# Antibody Fv designs against a Gemmobacter sulfotransferase family protein

Target, a sulfotransferase family protein from Gemmobacter: MPVYTIAGRRILFVHVPKTGGMAISAALQQAGDMRFDAPVRHDGHRFQPRHAAADTITSFYDTDWFDFIFLVVRDPVARAVSEYRYQRRKSGLHLARLIGFDTWLARALSRSAKDPSHRDNHFRPQTDFLLPQAQVFRYEDGLSAPLEALSALTGLDLTARLALRNPSPEPPFTPSDRSLDRLATAYRRDFETFGYPRPCP

Starting heavy and light chains, each numbered sequentially: VH: QVQLQQSGAELVKPGASVKISCKASGYTFDYYTINWVKQRPGKGLEWIGQIYPGGGLTNYNGKFKGKATLTADKSSSTAYMQFSSLTSEDSAVYFCAREDLDTQRGLEYWGQGTTLTVSS VL: DIQMTQTTSSLSASLGDRVSISCRASQDVDEDLNWYQQKPDGTVKLLIHYISSLHSGVPSRFSGSGFGTDYSLTITNLEQEDIATYFCQQDDSSPWTFGAGTKLEIK

Structure prediction before any mutation:
Amino acid sequence: MPVYTIAGRRILFVHVPKTGGMAISAALQQAGDMRFDAPVRHDGHRFQPRHAAADTITSFYDTDWFDFIFLVVRDPVARAVSEYRYQRRKSGLHLARLIGFDTWLARALSRSAKDPSHRDNHFRPQTDFLLPQAQVFRYEDGLSAPLEALSALTGLDLTARLALRNPSPEPPFTPSDRSLDRLATAYRRDFETFGYPRPCP
Amino acid sequence: QVQLQQSGAELVKPGASVKISCKASGYTFDYYTINWVKQRPGKGLEWIGQIYPGGGLTNYNGKFKGKATLTADKSSSTAYMQFSSLTSEDSAVYFCAREDLDTQRGLEYWGQGTTLTVSS
Amino acid sequence: DIQMTQTTSSLSASLGDRVSISCRASQDVDEDLNWYQQKPDGTVKLLIHYISSLHSGVPSRFSGSGFGTDYSLTITNLEQEDIATYFCQQDDSSPWTFGAGTKLEIK
């Protein structure tokens, strides 16, 4: 998860998978330096996982060191669909190319229940990334919103650096009622905490 | 325990064919890919291709298409790589390696390697 | 094909040292960058996937970092068992490709 210095401001972007974070990271990297020199608490090593959850972040960092902490969250159903479509676009043989969404989701959630870090936190509930000091942005409100907040903080126009890629069209599909129920159960805290409507089967 | 046990060293003449095996144990063979990697002495690693036994699907590095043939026998949990028309450039150590096509976390488990020597 | 370049072919260090091994991709490989260790006996193990995520059982003295096209593997508190050749690898685009390797030796 990247730490940035932009116009002297120390910024922590908590990168939740599949919430538009690559576009945000690209804009931040153009505007400032990615930093690996933030003070660490315990073992003195300076790297962090790209999609670190809140407990991992607090084990490495004193979060009071940062001037601004933020994350982008997304409707949990849309996030799961985005992960499926992303895996279908990758090279090589991938499960998402071989099976439908409902079968793929059931397997993914079962594995995530046994190992919360499954697929590098890509299936982890978004509430696991939430720090008390973090400002929460919703993907559905537009990715310019976090960059506008950062522009106000830094005095730079970061919104001009936002490059949105149009994804290749994928055939439309509707998750089954069973899959919607699985998502509602697995991500119950996401729906409640971030104010997303729970799916009705 | 996940284990990939490869067949022993091969010494063959140019123009021959060879079939190298990779026997899997400790997991459900049908649910993972087996990947094959070439290493010539003092050289780096080259990915040859992969096979998904559960669906009978293959994906090859174009450099090895027509040279290598990947197969699997689900009943014996064994993957095979067959070479034809061998030349001295095929002398190398060949590894099989498992990837979980679900997590896509790279080649997590490797066989011990099989040395192939093509002697003129 | 995506070329993976490890410009340092060999590296000498002392026990307890901190070393870093560089890897450059010919294009952005997103998060699809892995590191492998090959011991002198020829055995190969995955160390790191997704740039910085340690594989199960890998000691925490190993770390990975990078973004875009520039990546590194760092080993702290170097131990005798770390004598090996280290390869970066991308699995973003087929064919999957490896760097030429960096051989680590203890002086």

Nothing was tested in the laboratory, and all structures and effects on binding are computed predictions.

Mutant 1. The change was heavy Asp102→Tyr, in CDR-H3. The aspartate packed against target Leu95 and formed salt bridges with target Arg107 and Arg111. The change was predicted to be severely damaging, and the starting design was kept. No reliable binding pose emerged, probably because a bulky, neutral ring cannot replace a carboxylate between two arginines.

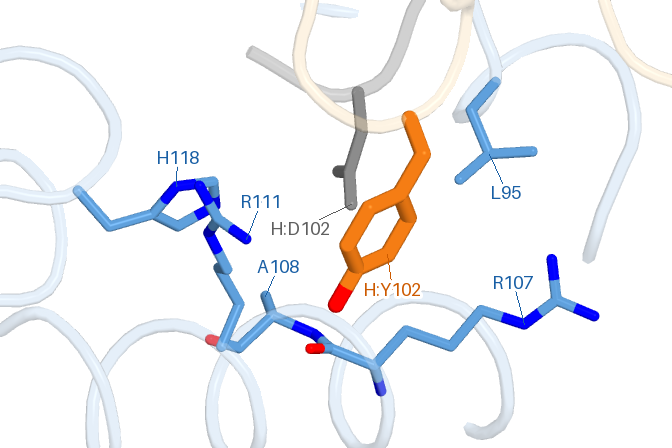
Heavy Asp102→Tyr near target Leu95, Arg107 and Arg111, with the old side chain gray, the new one orange and target residues blue. Only one of the repeated predictions is pictured each time, with dashes for its possible hydrogen bonds; the text goes by what most predictions agree on, which may be fewer bonds.

Mutant 2. Heavy Tyr32→Ile/Asp102→His combined a CDR-H1 residue that had no steady target contact with the aspartate that bridged the two target arginines. The pair was predicted to be severely damaging and was dropped. The complex could not be modelled with confidence. Histidine lacks the negative charge, which may be explanation enough, although Ile32 could have contributed.

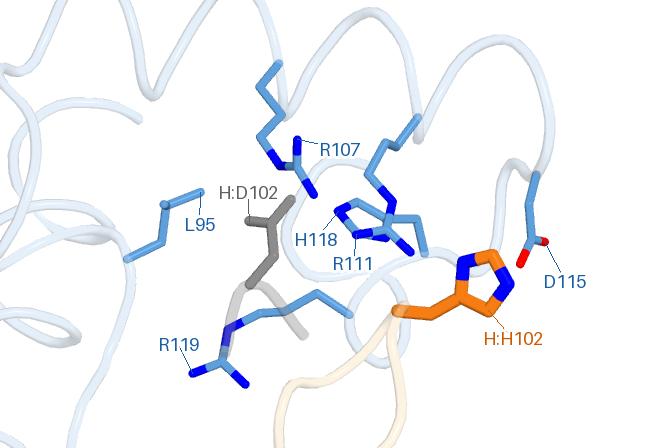
Heavy Asp102→His near target Leu95, Arg107, Arg111 and Arg119.

Mutant 3. Heavy Gln50→Asn/Thr58→Leu altered CDR-H2. Gln50 lay against target Gly92 and Leu93 and hydrogen-bonded to the Leu93 backbone, while Thr58 only grazed that leucine. Predicted to be damaging, the pair was not kept, and its pose was uncertain. The shorter asparagine may not reach the target backbone, but the two changes were not separated.

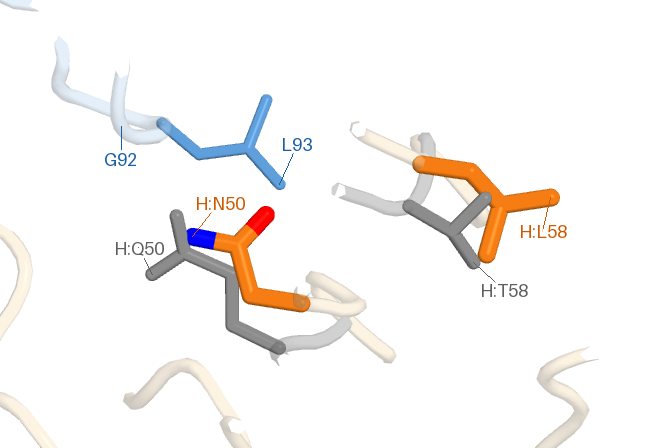
Heavy Gln50→Asn/Thr58→Leu beside target Gly92 and Leu93.

Mutant 4. In heavy Thr33→Tyr/Asp102→Ile, the CDR-H1 threonine had rested on target Leu93, and the aspartate had paired with target Arg107 and Arg111. This was predicted to be severely damaging, so the starting design stayed. There was no dependable pose. Isoleucine offers the arginines no charge partner, and tyrosine may also have crowded the target leucine.

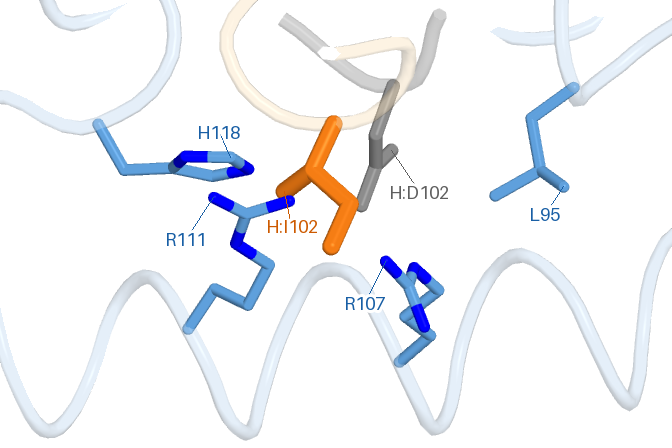
Heavy Asp102→Ile near target Leu95, Arg107 and Arg111.

Mutant 5. Light Ser52→Met replaced a CDR-L2 serine that hydrogen-bonded to the backbone of target Arg50. On its own, this change was predicted to be severely damaging and was discarded. The model found no convincing pose. Methionine has no hydroxyl for that bond and is probably too long for a position so close to the target's main chain.

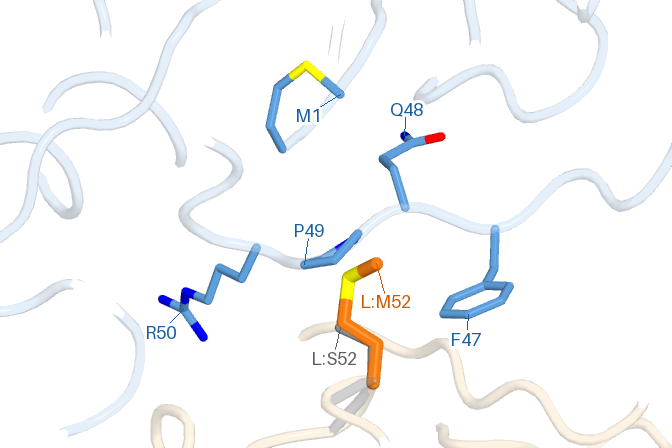
Light Ser52→Met near target Phe47, Gln48, Pro49 and Arg50.

Mutant 6. Light Asp92→Asn/Ser93→Arg altered two CDR-L3 residues, each hydrogen-bonded through its backbone to target Ser91. The pair was predicted to be advantageous and became the best design so far. Light Asn92 bonded backbone to backbone with target Ser91, while light Arg93 hardly met it. Elsewhere, heavy Arg105 gained a salt bridge and light His49 a hydrogen bond, both with target Asp120. Light Glu31 traded its bonds to target His51 and His122 for packing on target Met22. The benefit may have come from this wider adjustment, since the new side chains did little directly.

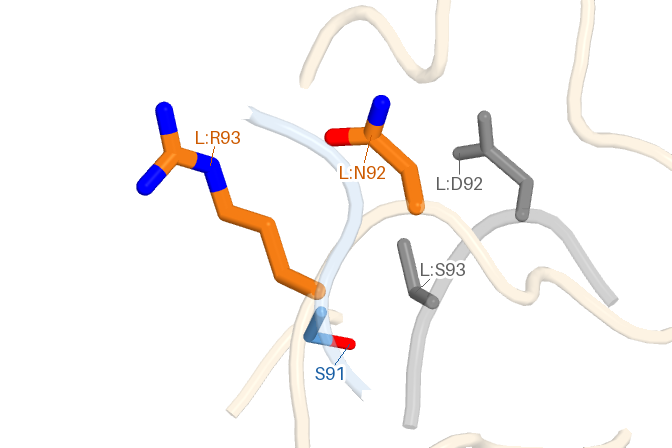
Light Asp92→Asn/Ser93→Arg beside target Ser91.

Mutant 7. Light Tyr50→Trp enlarged a CDR-L2 residue that packed on target Asp120 and hydrogen-bonded to target Arg119 and, through its backbone, to target Arg50. This was predicted to be advantageous and was carried forward with the CDR-L3 pair. Tryptophan kept the backbone bond, hydrogen-bonded to target Tyr86 and lay against target Arg119, Asp120 and His122. Light Glu31 also gained a salt bridge with target Lys18, and light Gly66 a backbone bond to target Gln29. The broader indole ring probably covered this polar surface more fully while still offering a hydrogen-bond donor.

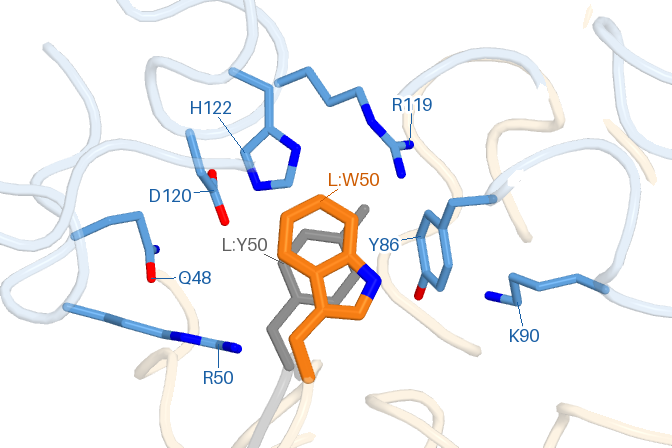
Light Tyr50→Trp among target Arg50, Tyr86, Arg119, Asp120 and His122.

Mutant 8. Light Glu31→Asp shortened a CDR-L1 side chain that formed salt bridges with target Lys18 and Arg50 and packed on target Met22 and Tyr86. Although it preserved the charge, the change was predicted to be damaging, and mutant 7 remained the best design so far. Aspartate held only the bridge to target Arg50. Light Asp32 and Trp50 also lost contacts with target Tyr86, though heavy Asp100 gained a bridge to target Arg111. Glutamate's extra methylene seems to have supplied both reach and packing surface.

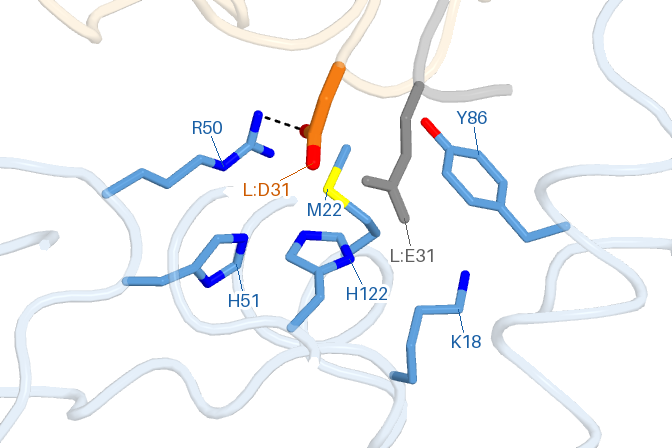
Light Glu31→Asp near target Lys18, Met22, Arg50 and Tyr86.

Mutant 9. The changes were light Asp30→Lys/Ser56→Asp. Asp30, in CDR-L1, packed on target Tyr86 and bridged target Arg89 and Arg165, whereas Ser56, in CDR-L2, had no lasting contact. Together they were predicted to be damaging and were set aside. Light Asp56 formed a salt bridge with target Arg46, but light Lys30 placed a positive charge near target Arg165, and the neighbouring light Glu31 and Asp32 lost contacts. The charge reversal probably outweighed the new bridge, though neither change was tried alone.

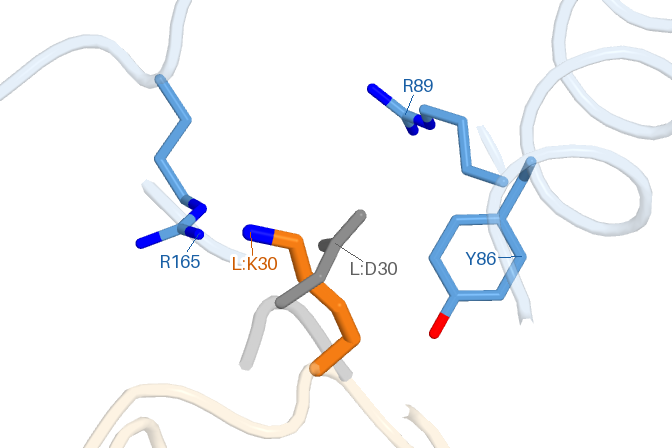
Light Asp30→Lys near target Tyr86, Arg89 and Arg165.

Mutant 10. Light Arg93→Ser restored the original residue where arginine only brushed target Ser91. The reversion was predicted to be tolerated, with essentially no difference, and Arg93 was retained. Serine made equally slight contact, and light Ser63 and Gly66 each lost a framework contact with the target. Arginine thus appeared dispensable in this background, which points to light Asn92 as the likelier source of the gain in mutant 6.

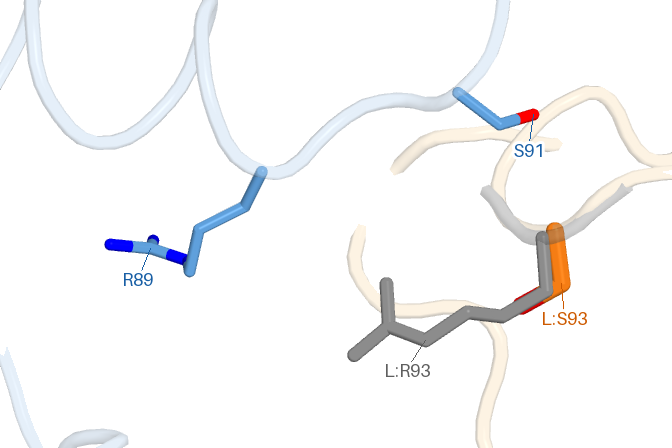
Light Arg93→Ser near target Arg89 and Ser91.

Mutant 11. Heavy Thr33→Ser removed a methyl group from a residue that by now touched target Leu93 only lightly. It was predicted to be damaging and was not adopted. Serine made no steady contact, and heavy Leu101 moved against target Leu93. Light Glu31, Trp50 and Gly66 lost their bonds to target Lys18, Tyr86 and Gln29, respectively. The branched threonine may help seat the Fv, but its small local contact does not readily explain such distant losses.

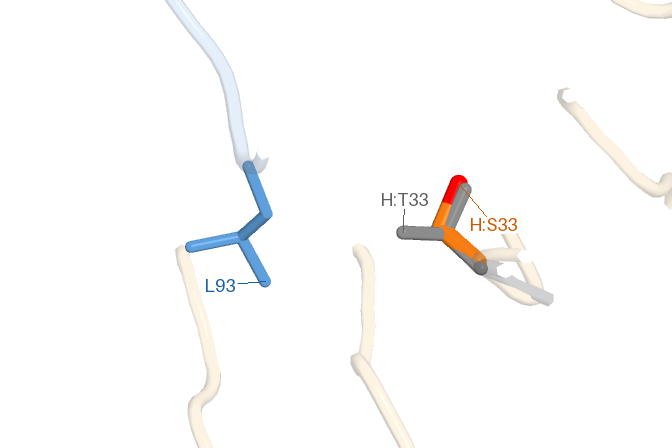
Heavy Thr33→Ser beside target Leu93.

Mutant 12. Heavy Asp102→Asn/light Asp91→Lys replaced two acids. The first bridged target Arg107 and Arg111, packed on target Leu95 and bonded through its backbone to target Arg119. The second, in CDR-L3, bridged target Lys90. The combination was predicted to be severely damaging, leaving mutant 7 in place. No trustworthy pose was obtained. Asparagine keeps aspartate's shape without its charge, and the new lysine would face a target lysine, so either change could have been responsible.

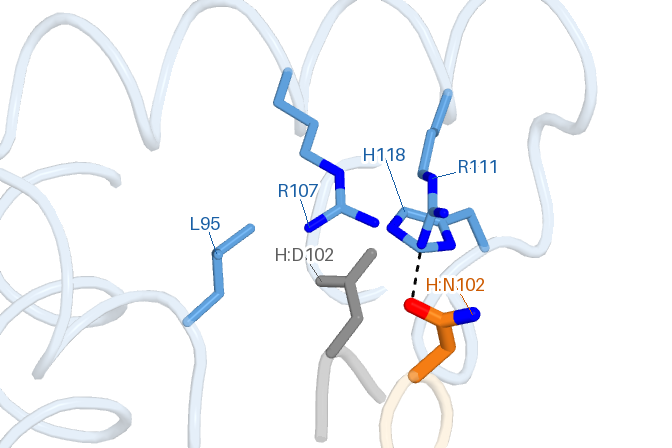
Heavy Asp102→Asn near target Leu95, Arg107 and Arg111.

Mutant 13. Heavy Phe29→Ser replaced a CDR-H1 residue that made no regular contact with the target. The change was predicted to be advantageous and joined the best design so far. Serine made no steady contact either, but the pose shifted and heavy Tyr31 came to lie on target Leu95, Ile99 and Arg107. Heavy Gln50 lost its bond to the target Leu93 backbone, heavy Leu57 left that leucine, and heavy Leu101 left target His94. Phenylalanine at this position usually anchors CDR-H1 in the antibody core, so removing it may have freed the loop to settle against the target.

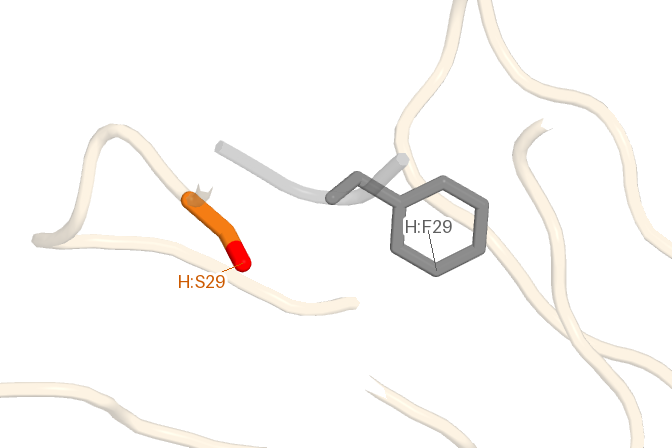
Heavy Phe29→Ser, with the two binders superimposed and no target residue near enough to draw.

Mutant 14. Heavy Thr103→Arg altered a CDR-H3 residue whose backbone hydrogen-bonded to target Arg119. It was predicted to be damaging, and threonine was kept. The new arginine lost that bond and scarcely reached target Arg119. Heavy Gln104 and light Asp91 each lost a contact with target Lys90, while new contacts formed with target Tyr86 and Gln87. A long, positive side chain probably sat poorly among the target's arginines.

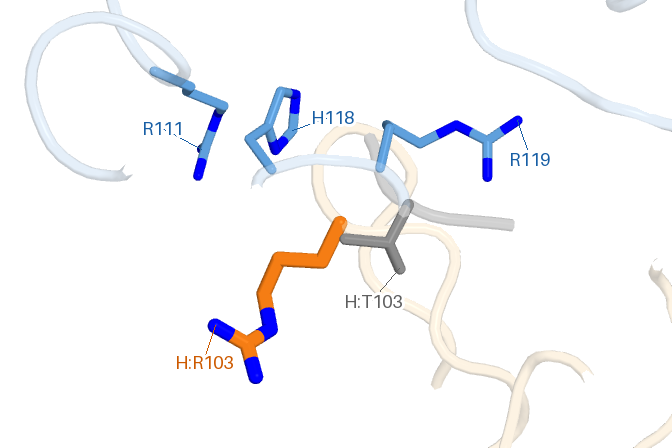
Heavy Thr103→Arg near target Arg111, His118 and Arg119.

The best design overall was mutant 13, which carried heavy Phe29→Ser and light Tyr50→Trp/Asp92→Asn/Ser93→Arg. It was predicted to be far better than the starting design, with a confidently modelled interface.

Final sequences: VH: QVQLQQSGAELVKPGASVKISCKASGYTSDYYTINWVKQRPGKGLEWIGQIYPGGGLTNYNGKFKGKATLTADKSSSTAYMQFSSLTSEDSAVYFCAREDLDTQRGLEYWGQGTTLTVSS VL: DIQMTQTTSSLSASLGDRVSISCRASQDVDEDLNWYQQKPDGTVKLLIHWISSLHSGVPSRFSGSGFGTDYSLTITNLEQEDIATYFCQQDNRSPWTFGAGTKLEIK

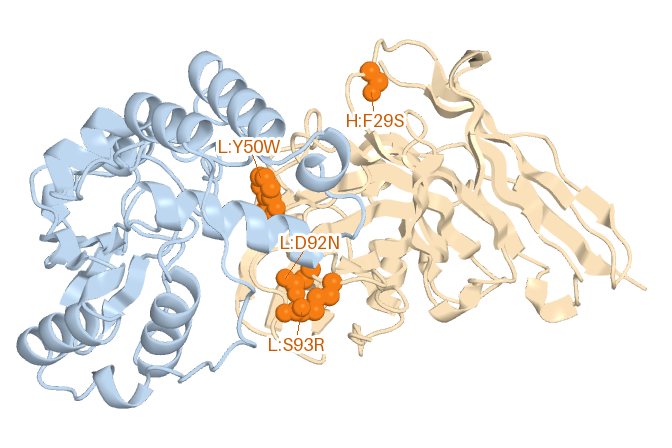
The final complex, with the target pale blue, the binder pale orange and side chains that differ from the start as orange spheres.

The predictions favored acidic side chains facing this target's many basic residues. In the final model, heavy Asp102 paired with the helical target residues Arg107 and Arg111, and heavy Asp30 also bridged Arg107. Light Asp32 and Asp91 held target Lys90, and light Asp28 met target Arg165. Every mutant lacking heavy Asp102 fared much worse, although only tyrosine was tried alone. At light position 31, beside target Arg50, the longer glutamate was preferred to aspartate.

The predictions also favored a broad aromatic ring at light position 50, against target Arg119 and Asp120, and a small hydroxyl side chain at light position 52. The target's hydrophobic stretch of Leu93, Leu95, Leu98 and Ile99 was covered by heavy Tyr31, Thr33, Gln50, Tyr52, Asn59 and Leu101, with threonine preferred to serine at position 33. A small residue at heavy position 29 appeared to help indirectly, and light position 93 accepted serine or arginine. The models argued against removing the paired acids, shortening side chains that reach the target, adding bulk at light position 52, and introducing positive charge at heavy position 103 or, less certainly, at light positions 30 and 91.